Mutating a minibinder against a YjgF family protein

Our target was a putative translation initiation inhibitor of the YjgF family from Terriglobus roseus, or possibly one domain of it.

Target sequence: MIKILLGLVLCGASALGSRGAHAQGVIPPTGTAVTPFSSVIRMGDTVYVSGSVGADRATGKPPADAAVEAAKMLDSVKTLLTKEGMTMDDLVTVTIFCTDMNLYATFNKVYITYFHQPFPARAFIGAKELVLGAHFEIMGVAQKGAAATKTAGTK

Starting binder: SWKDLLAKAKAIFAKYKDKMEKEDRAVAQRFAKNAKNEEDVKRILRYLRIVLNEIGHGGEVDFDSLLS

Predicted complex (target, then binder):
């Protein structure tokens, strides 16, 4: 079910990067792969996007450059929305979690290239840590048609 | 075509890359590698506009024409 954003989706490869599931004695259930969240939930014209990170499932960690990590994360959201027939401009609200507030300007420089004005409503929130050692995580809500109704003459 | 626009974006990158921070170069390179259509190329151009403005060279490129 899940396309784990980490990799296929990701993360829930049962386990988060953990592959510490292997290192700390955590063993996934045999014969069952249960990911306790959906990448996307669609309710009519509204799409709820699960938290996405820019970490690489193959390596279990983000790219070395935080700006590249931000782009990878945003590309994942773009891919999920495209599968639902939507664009990044259909996002109405997003929440960004970040482990280092010194990265705010670095993140914004990448982030704004994914949208035409107006931007989604946004919170940018400090977090102690995120899965897979990520520096950023995003979740959001998209509404079908929001790209067209957000601004006259932008699109 | 978007490939012609991509070639222009790459030329701008090549001209200024030595004045850009390492992370900015990496992002621009990723965007160029992953570009598949005109909107993807315009993302490159929007990123380059921001970066070139930061380093004082944004006025040397007519981004408005390229992004129109």
């Amino acid at each position: 079910m899940i396309k784990i954003l980490l990799g296929l989706v990701l993360c829930g490869a049962s386990a988060l990067g953990s592959r510490g599931a292997h290192a700390q004695g955590v063993i996934p259930p045999t014969g069952t792969a249960v990911t306790p969240f959906s990448s996307v939930i669609r309710m009519g014209d509204t799409v709820y996007v699960s938290g996405s990170v820019g970490a690489d499932r193959a390596t279990g960690k983000p790219p070395a450059d935080a700006a590249v990590e931000a782009a990878k994360m945003l590309d994942s959201v773009k891919t999920l929305l495209t599968k639902e027939g939507m664009t990044m401009d259909d996002l109405v609200t997003v929440t960004i979690f970040c482990t280092d507030m010194n990265l705010y300007a670095t993140f914004n420089k990448v982030y704004i290239t994914y949208f035409h004005q107006p931007f989604p409503a946004r919170a940018f929130i400090g977090a102690k840590e995120l899965v897979l050692g990520a520096h950023f995580e995003i979740m959001g809500v998209a509404q079908k048609g929001a790209a067209a109704t957000k601004t006259a003459g932008t699109k | 075509s978007w490939k012609d626009l991509l070639a222009k974006a790459k030329a701008i990158f090549a001209k200024y890359k030595d004045k850009m921070e390492k992370e900015d170069r990496a992002v621009a390179q990723r965007f160029a590698k992953n570009a598949k259509n005109e909107e993807d190329v315009k993302r490159i151009l929007r990123y380059l506009r921001i970066v070139l403005n930061e380093i004082g060279h944004g006025g040397e490129v007519d981004f408005d024409s390229l992004l129109s």

None of these binders was made or assayed, so every structure and binding effect is a prediction.

We began with F31W, using the starting binder as the template. F31, on the binder's second helix, lay against target A71 and Y114. Predicted affinity decreased. The tryptophan reached target V110 and hydrogen-bonded to Y114, but binder V27 lost touch with target V68 and V110, so the larger ring may have crowded its neighbor.

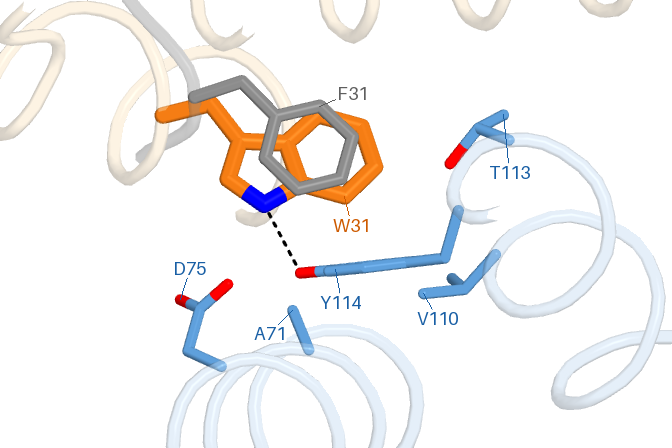
F31W is shown with the old side chain in gray, the new in orange, and target A71, D75, V110, T113 and Y114 in blue. Here and below, any dashes link polar atoms that lie close in one sampled model; the description keeps to bonds found in a majority of the models.

Next came E23Q, on the same helix. The glutamate touched target A67 and the similarly charged D65. This mutant was predicted to bind much more weakly. Glutamine touched the same two residues, and the contacts did not explain the result.

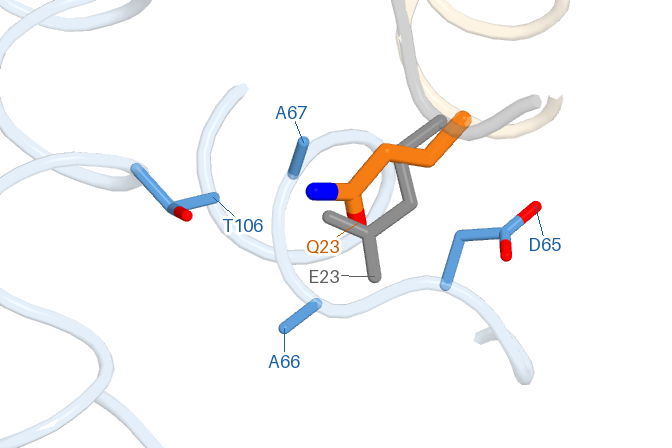
E23Q is shown with target D65, A66, A67 and T106.

K22N+V27Y+R43L+Y47T extended into the third helix. K22 had no steady partner. On the target, V27 touched A67, V68 and V110; R43 touched T113 and Y114; and Y47 touched K109, V110 and T113. The predicted loss was large. The mutant could not be placed reliably, perhaps because it added bulk at a snug site and removed it elsewhere.

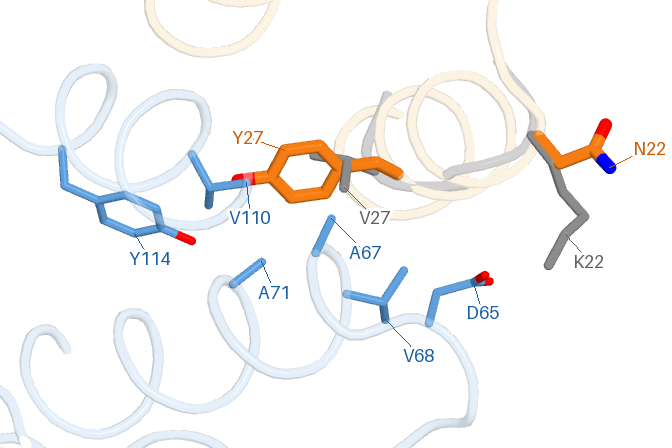
V27Y and K22N are overlaid on the template's pose near target D65, A67, V68 and V110.

F31A removed the ring that met target A71 and Y114. Predicted affinity decreased sharply, and no dependable binding arrangement emerged. Alanine was probably too small for a space in which tryptophan had seemed too large.

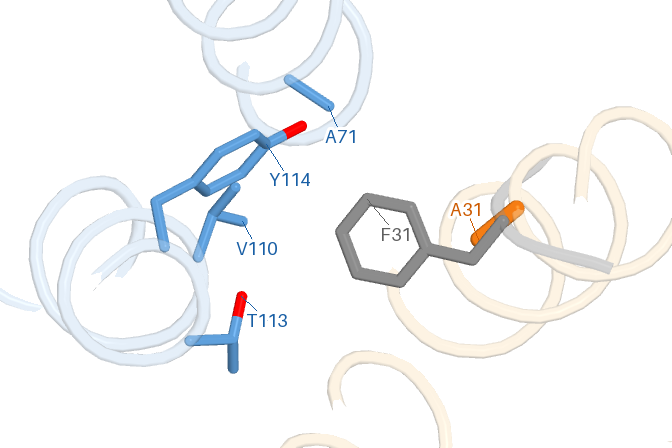
F31A is overlaid on the template's pose near target A71 and Y114.

D24Q replaced a second-helix aspartate that formed a salt bridge with target K109. The result was a large predicted loss, with the binder's placement uncertain. A neutral amide cannot supply that charge pairing, which may have anchored the helix.

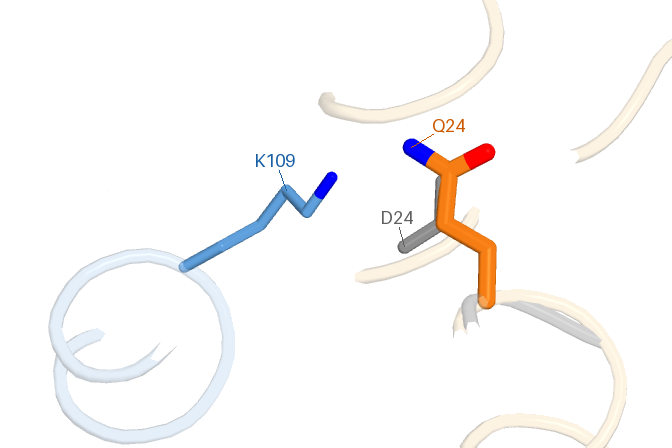
D24Q is overlaid on the template's pose beside target K109.

On the third helix, R46H changed an arginine that rested on target T113 and hydrogen-bonded to its backbone. Predicted affinity decreased steeply, and the complex could not be modelled with confidence. Histidine may have been too short to reach that backbone.

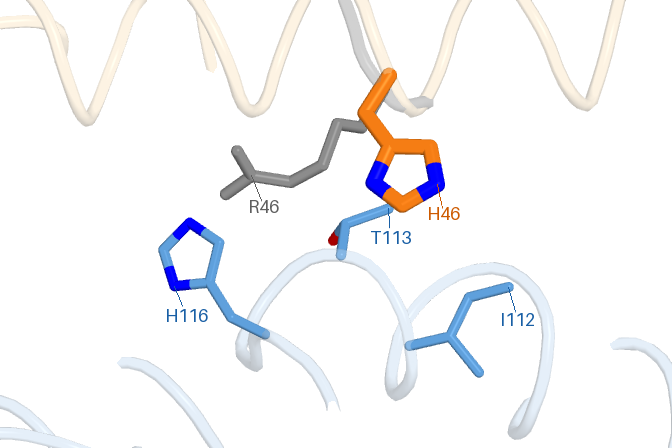
R46H is shown with target I112, T113 and H116.

K22H+R43T+R46T+Y47D changed the unengaged K22 and three binder residues surrounding target T113. The mutant was predicted to bind far more weakly and had no clear docking position. Shortening three long side chains probably stripped away much of the third helix's contact surface, though no single mutation could be blamed.

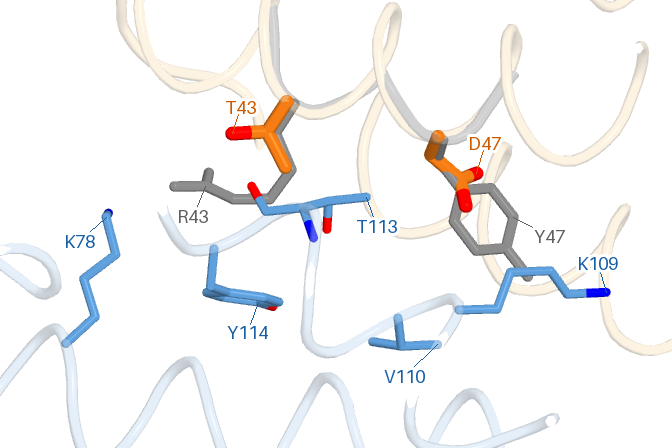
Y47D and R43T are overlaid on the template's pose near target K109, T113 and Y114.

Back on the second helix, R30Y replaced an arginine that touched target K72 and formed a salt bridge with D75. Predicted affinity increased greatly. The tyrosine lay across target V68, A71, K72 and D75 and hydrogen-bonded to D75, although binder E23 no longer rested on target D65. Broader packing with a polar link retained likely outweighed the salt bridge. This mutant became the template.

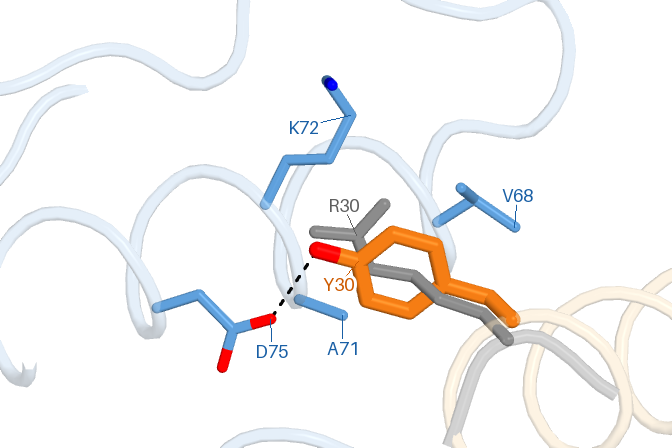
R30Y is shown with target V68, A71, K72 and D75.

E23Q+Y30F+F31H+Y47I then altered that tyrosine, the rings facing target Y114 and V110, and E23, which now hydrogen-bonded to the backbone of target A67. This brought a predicted loss. Q23 bonded to the target backbone at A66 and A67, and binder K22 paired with target D65. However, F30 lost target D75, H31 kept only Y114, I47 kept only T113, and binder E54 stopped resting on target K109. Thinner packing seemed to cost more than the polar contacts returned.

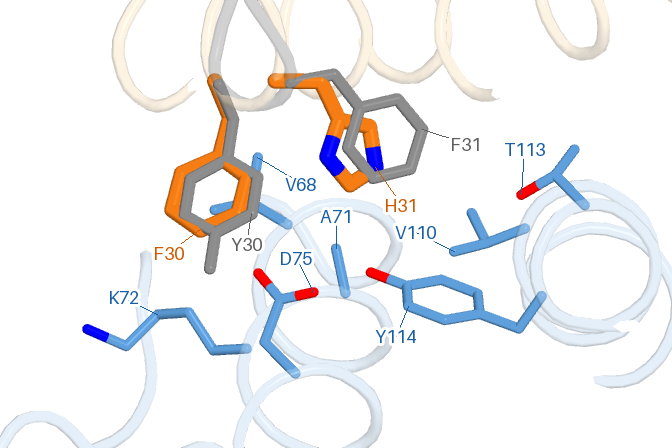
Y30F and F31H are shown with target V68, A71, D75 and Y114.

E23M+F31T+V51L+E54S changed E23 and F31 again, along with V51, which grazed target K109, and E54, which formed a salt bridge with it. Predicted affinity decreased greatly. M23 touched target D65, A66, A67 and T106, and binder R43 gained bonds to target D75 and Y114. But L51 still only grazed the lysine, T31 and S54 held nothing steadily, and binder V27 and Y30 lost some packing. Giving up both a ring and a charge pair was a plausible cause.

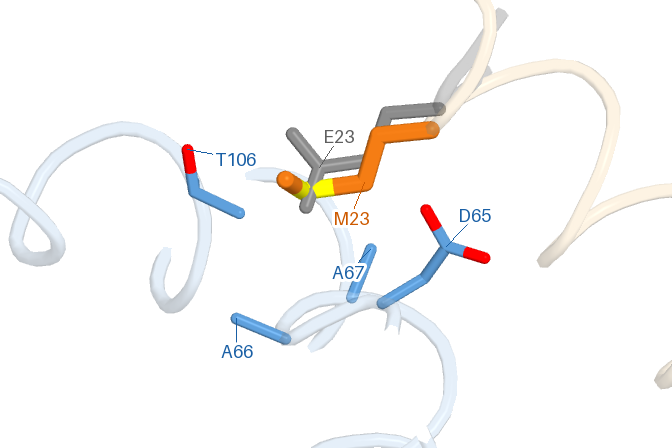
E23M is shown with target D65, A66, A67 and T106.

In E23G+A26G+D40P+Y47E, the original residues met the target at A67, at D65, through a salt bridge to K78, and around V110, respectively. A large predicted loss followed, with no trustworthy placement. Glycine and proline tend to destabilize helices, so the fold may have suffered along with the contacts.

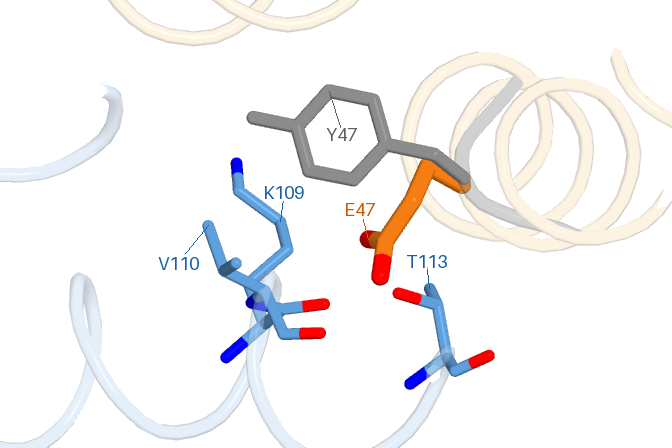
Y47E is overlaid on the template's pose near target K109, V110 and T113.

E23Q returned alone, now alongside Y30, replacing the glutamate near target D65 and A67. Predicted affinity was essentially unchanged, and the template stayed. Glutamine touched both residues and traded the backbone bond at A67 for a hydrogen bond to target T106, perhaps an even exchange. This mutation's effect apparently depended on its surroundings.

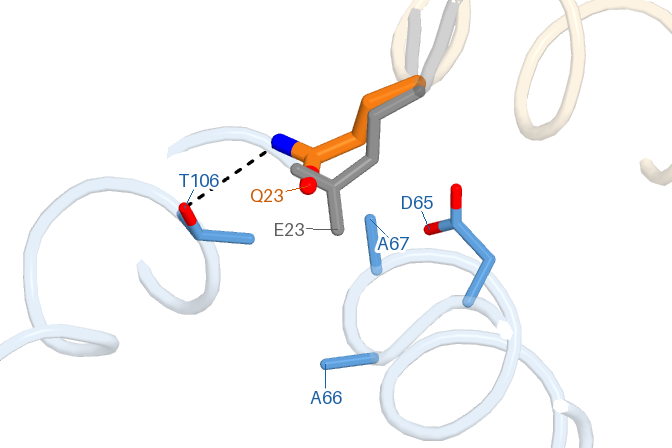
E23Q is shown with target D65, A66, A67 and T106.

R43Y replaced the arginine that lay on target T113 and Y114, near the positive K78. The mutant was predicted to bind much more weakly. Tyrosine touched all three, while binder E23 lost its bond to target A67. The local contacts offered no clear explanation.

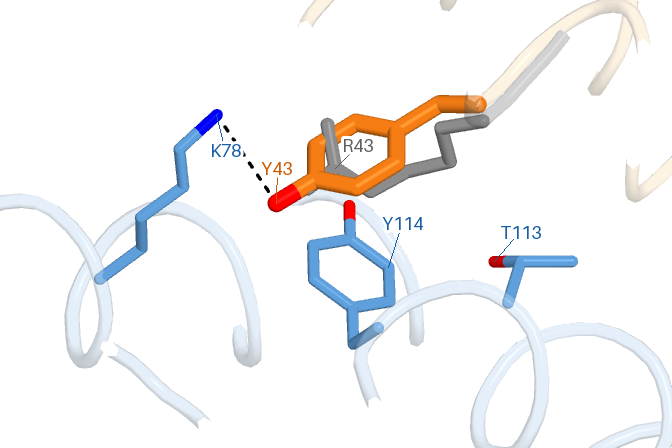
R43Y is shown with target K78, T113 and Y114.

S65A changed a serine on the binder's fourth helix that had no steady target contact. Predicted affinity held about level. Alanine was equally unengaged, which probably explained the result, and the mutation was not kept.

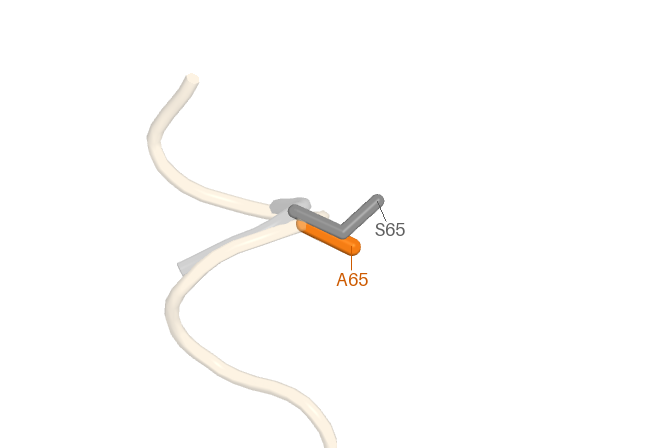
S65A is shown with no target residue close enough to draw.

E23V+R43K+R46K+E54A changed the glutamate by target A67, both arginines on target T113, and the glutamate paired with target K109. Here the predicted loss was large. K43 kept its packing and bonded to target D75 and Y114, but K46 left T113 for target H116, V23 only brushed the surface, and A54 had no steady partner. The new bonds apparently could not replace those lost.

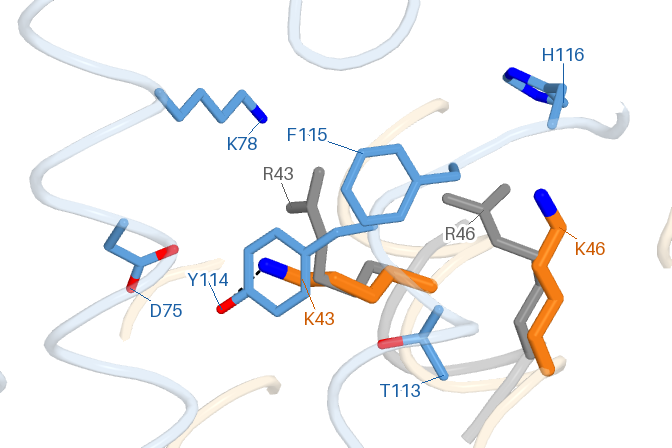
R43K and R46K are shown with target D75, T113, Y114 and H116.

K3E+E21S+E23Q+A26L changed two unengaged residues, in the first helix and a loop, together with E23 and A26, both near target D65. The mutant was predicted to bind more tightly and became the template. Q23 touched target D65 and A67 and hydrogen-bonded to D65, and L26 rested against D65, although binder V27 lost target V68. Replacing repulsion with a hydrogen bond beside a larger side chain may have helped. Since E23Q alone had made little difference, the credit belonged to the combination.

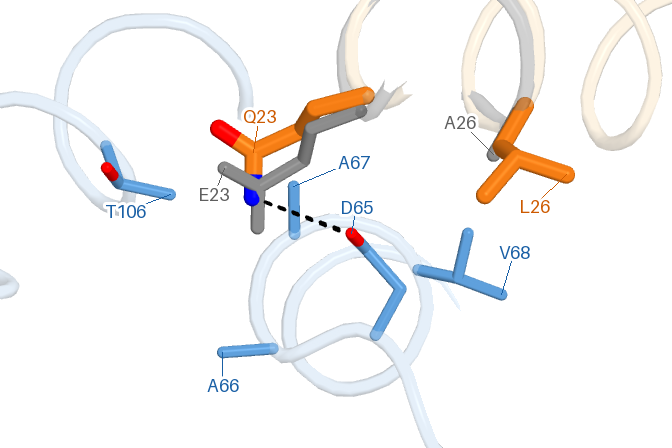
E23Q and A26L are shown with target D65, A67 and V68.

The best design overall was therefore K3E+E21S+E23Q+A26L+R30Y, with a confidently modelled interface and a large predicted gain over the start.

Final binder: SWEDLLAKAKAIFAKYKDKMSKQDRLVAQYFAKNAKNEEDVKRILRYLRIVLNEIGHGGEVDFDSLLS

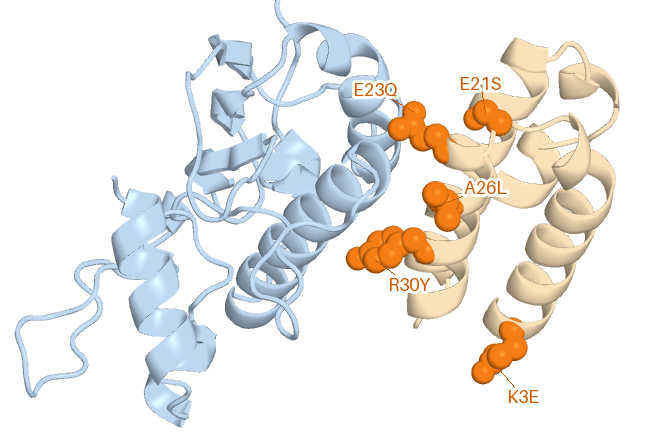
The final complex is shown with the target in pale blue, the binder in pale orange and the mutated side chains as orange spheres.

So what did this target want? The predictions favored two binder helices laying nonpolar and aromatic side chains across the target's helices. On the second helix, that meant a compact V27 against target A67 and V110, F31 against A71 and Y114, and Y30, the only single mutation to give a predicted gain, with its hydroxyl reaching D75. On the third, Y47 and the never-mutated I50 covered the target from K109 to T113.

Around that center, the predictions favored binder acids facing target lysines, with D24 and E54 at K109 and D40 at K78, though only D24 was changed alone. They also favored binder arginines at 43 and 46 over target T113 and, within the final combination, Q23 and L26 beside target D65. They argued against resizing F31, neutralizing D24, replacing either arginine, or shortening several interface side chains at once. Added contacts, or the removal of a like charge, did not by themselves ensure higher predicted affinity.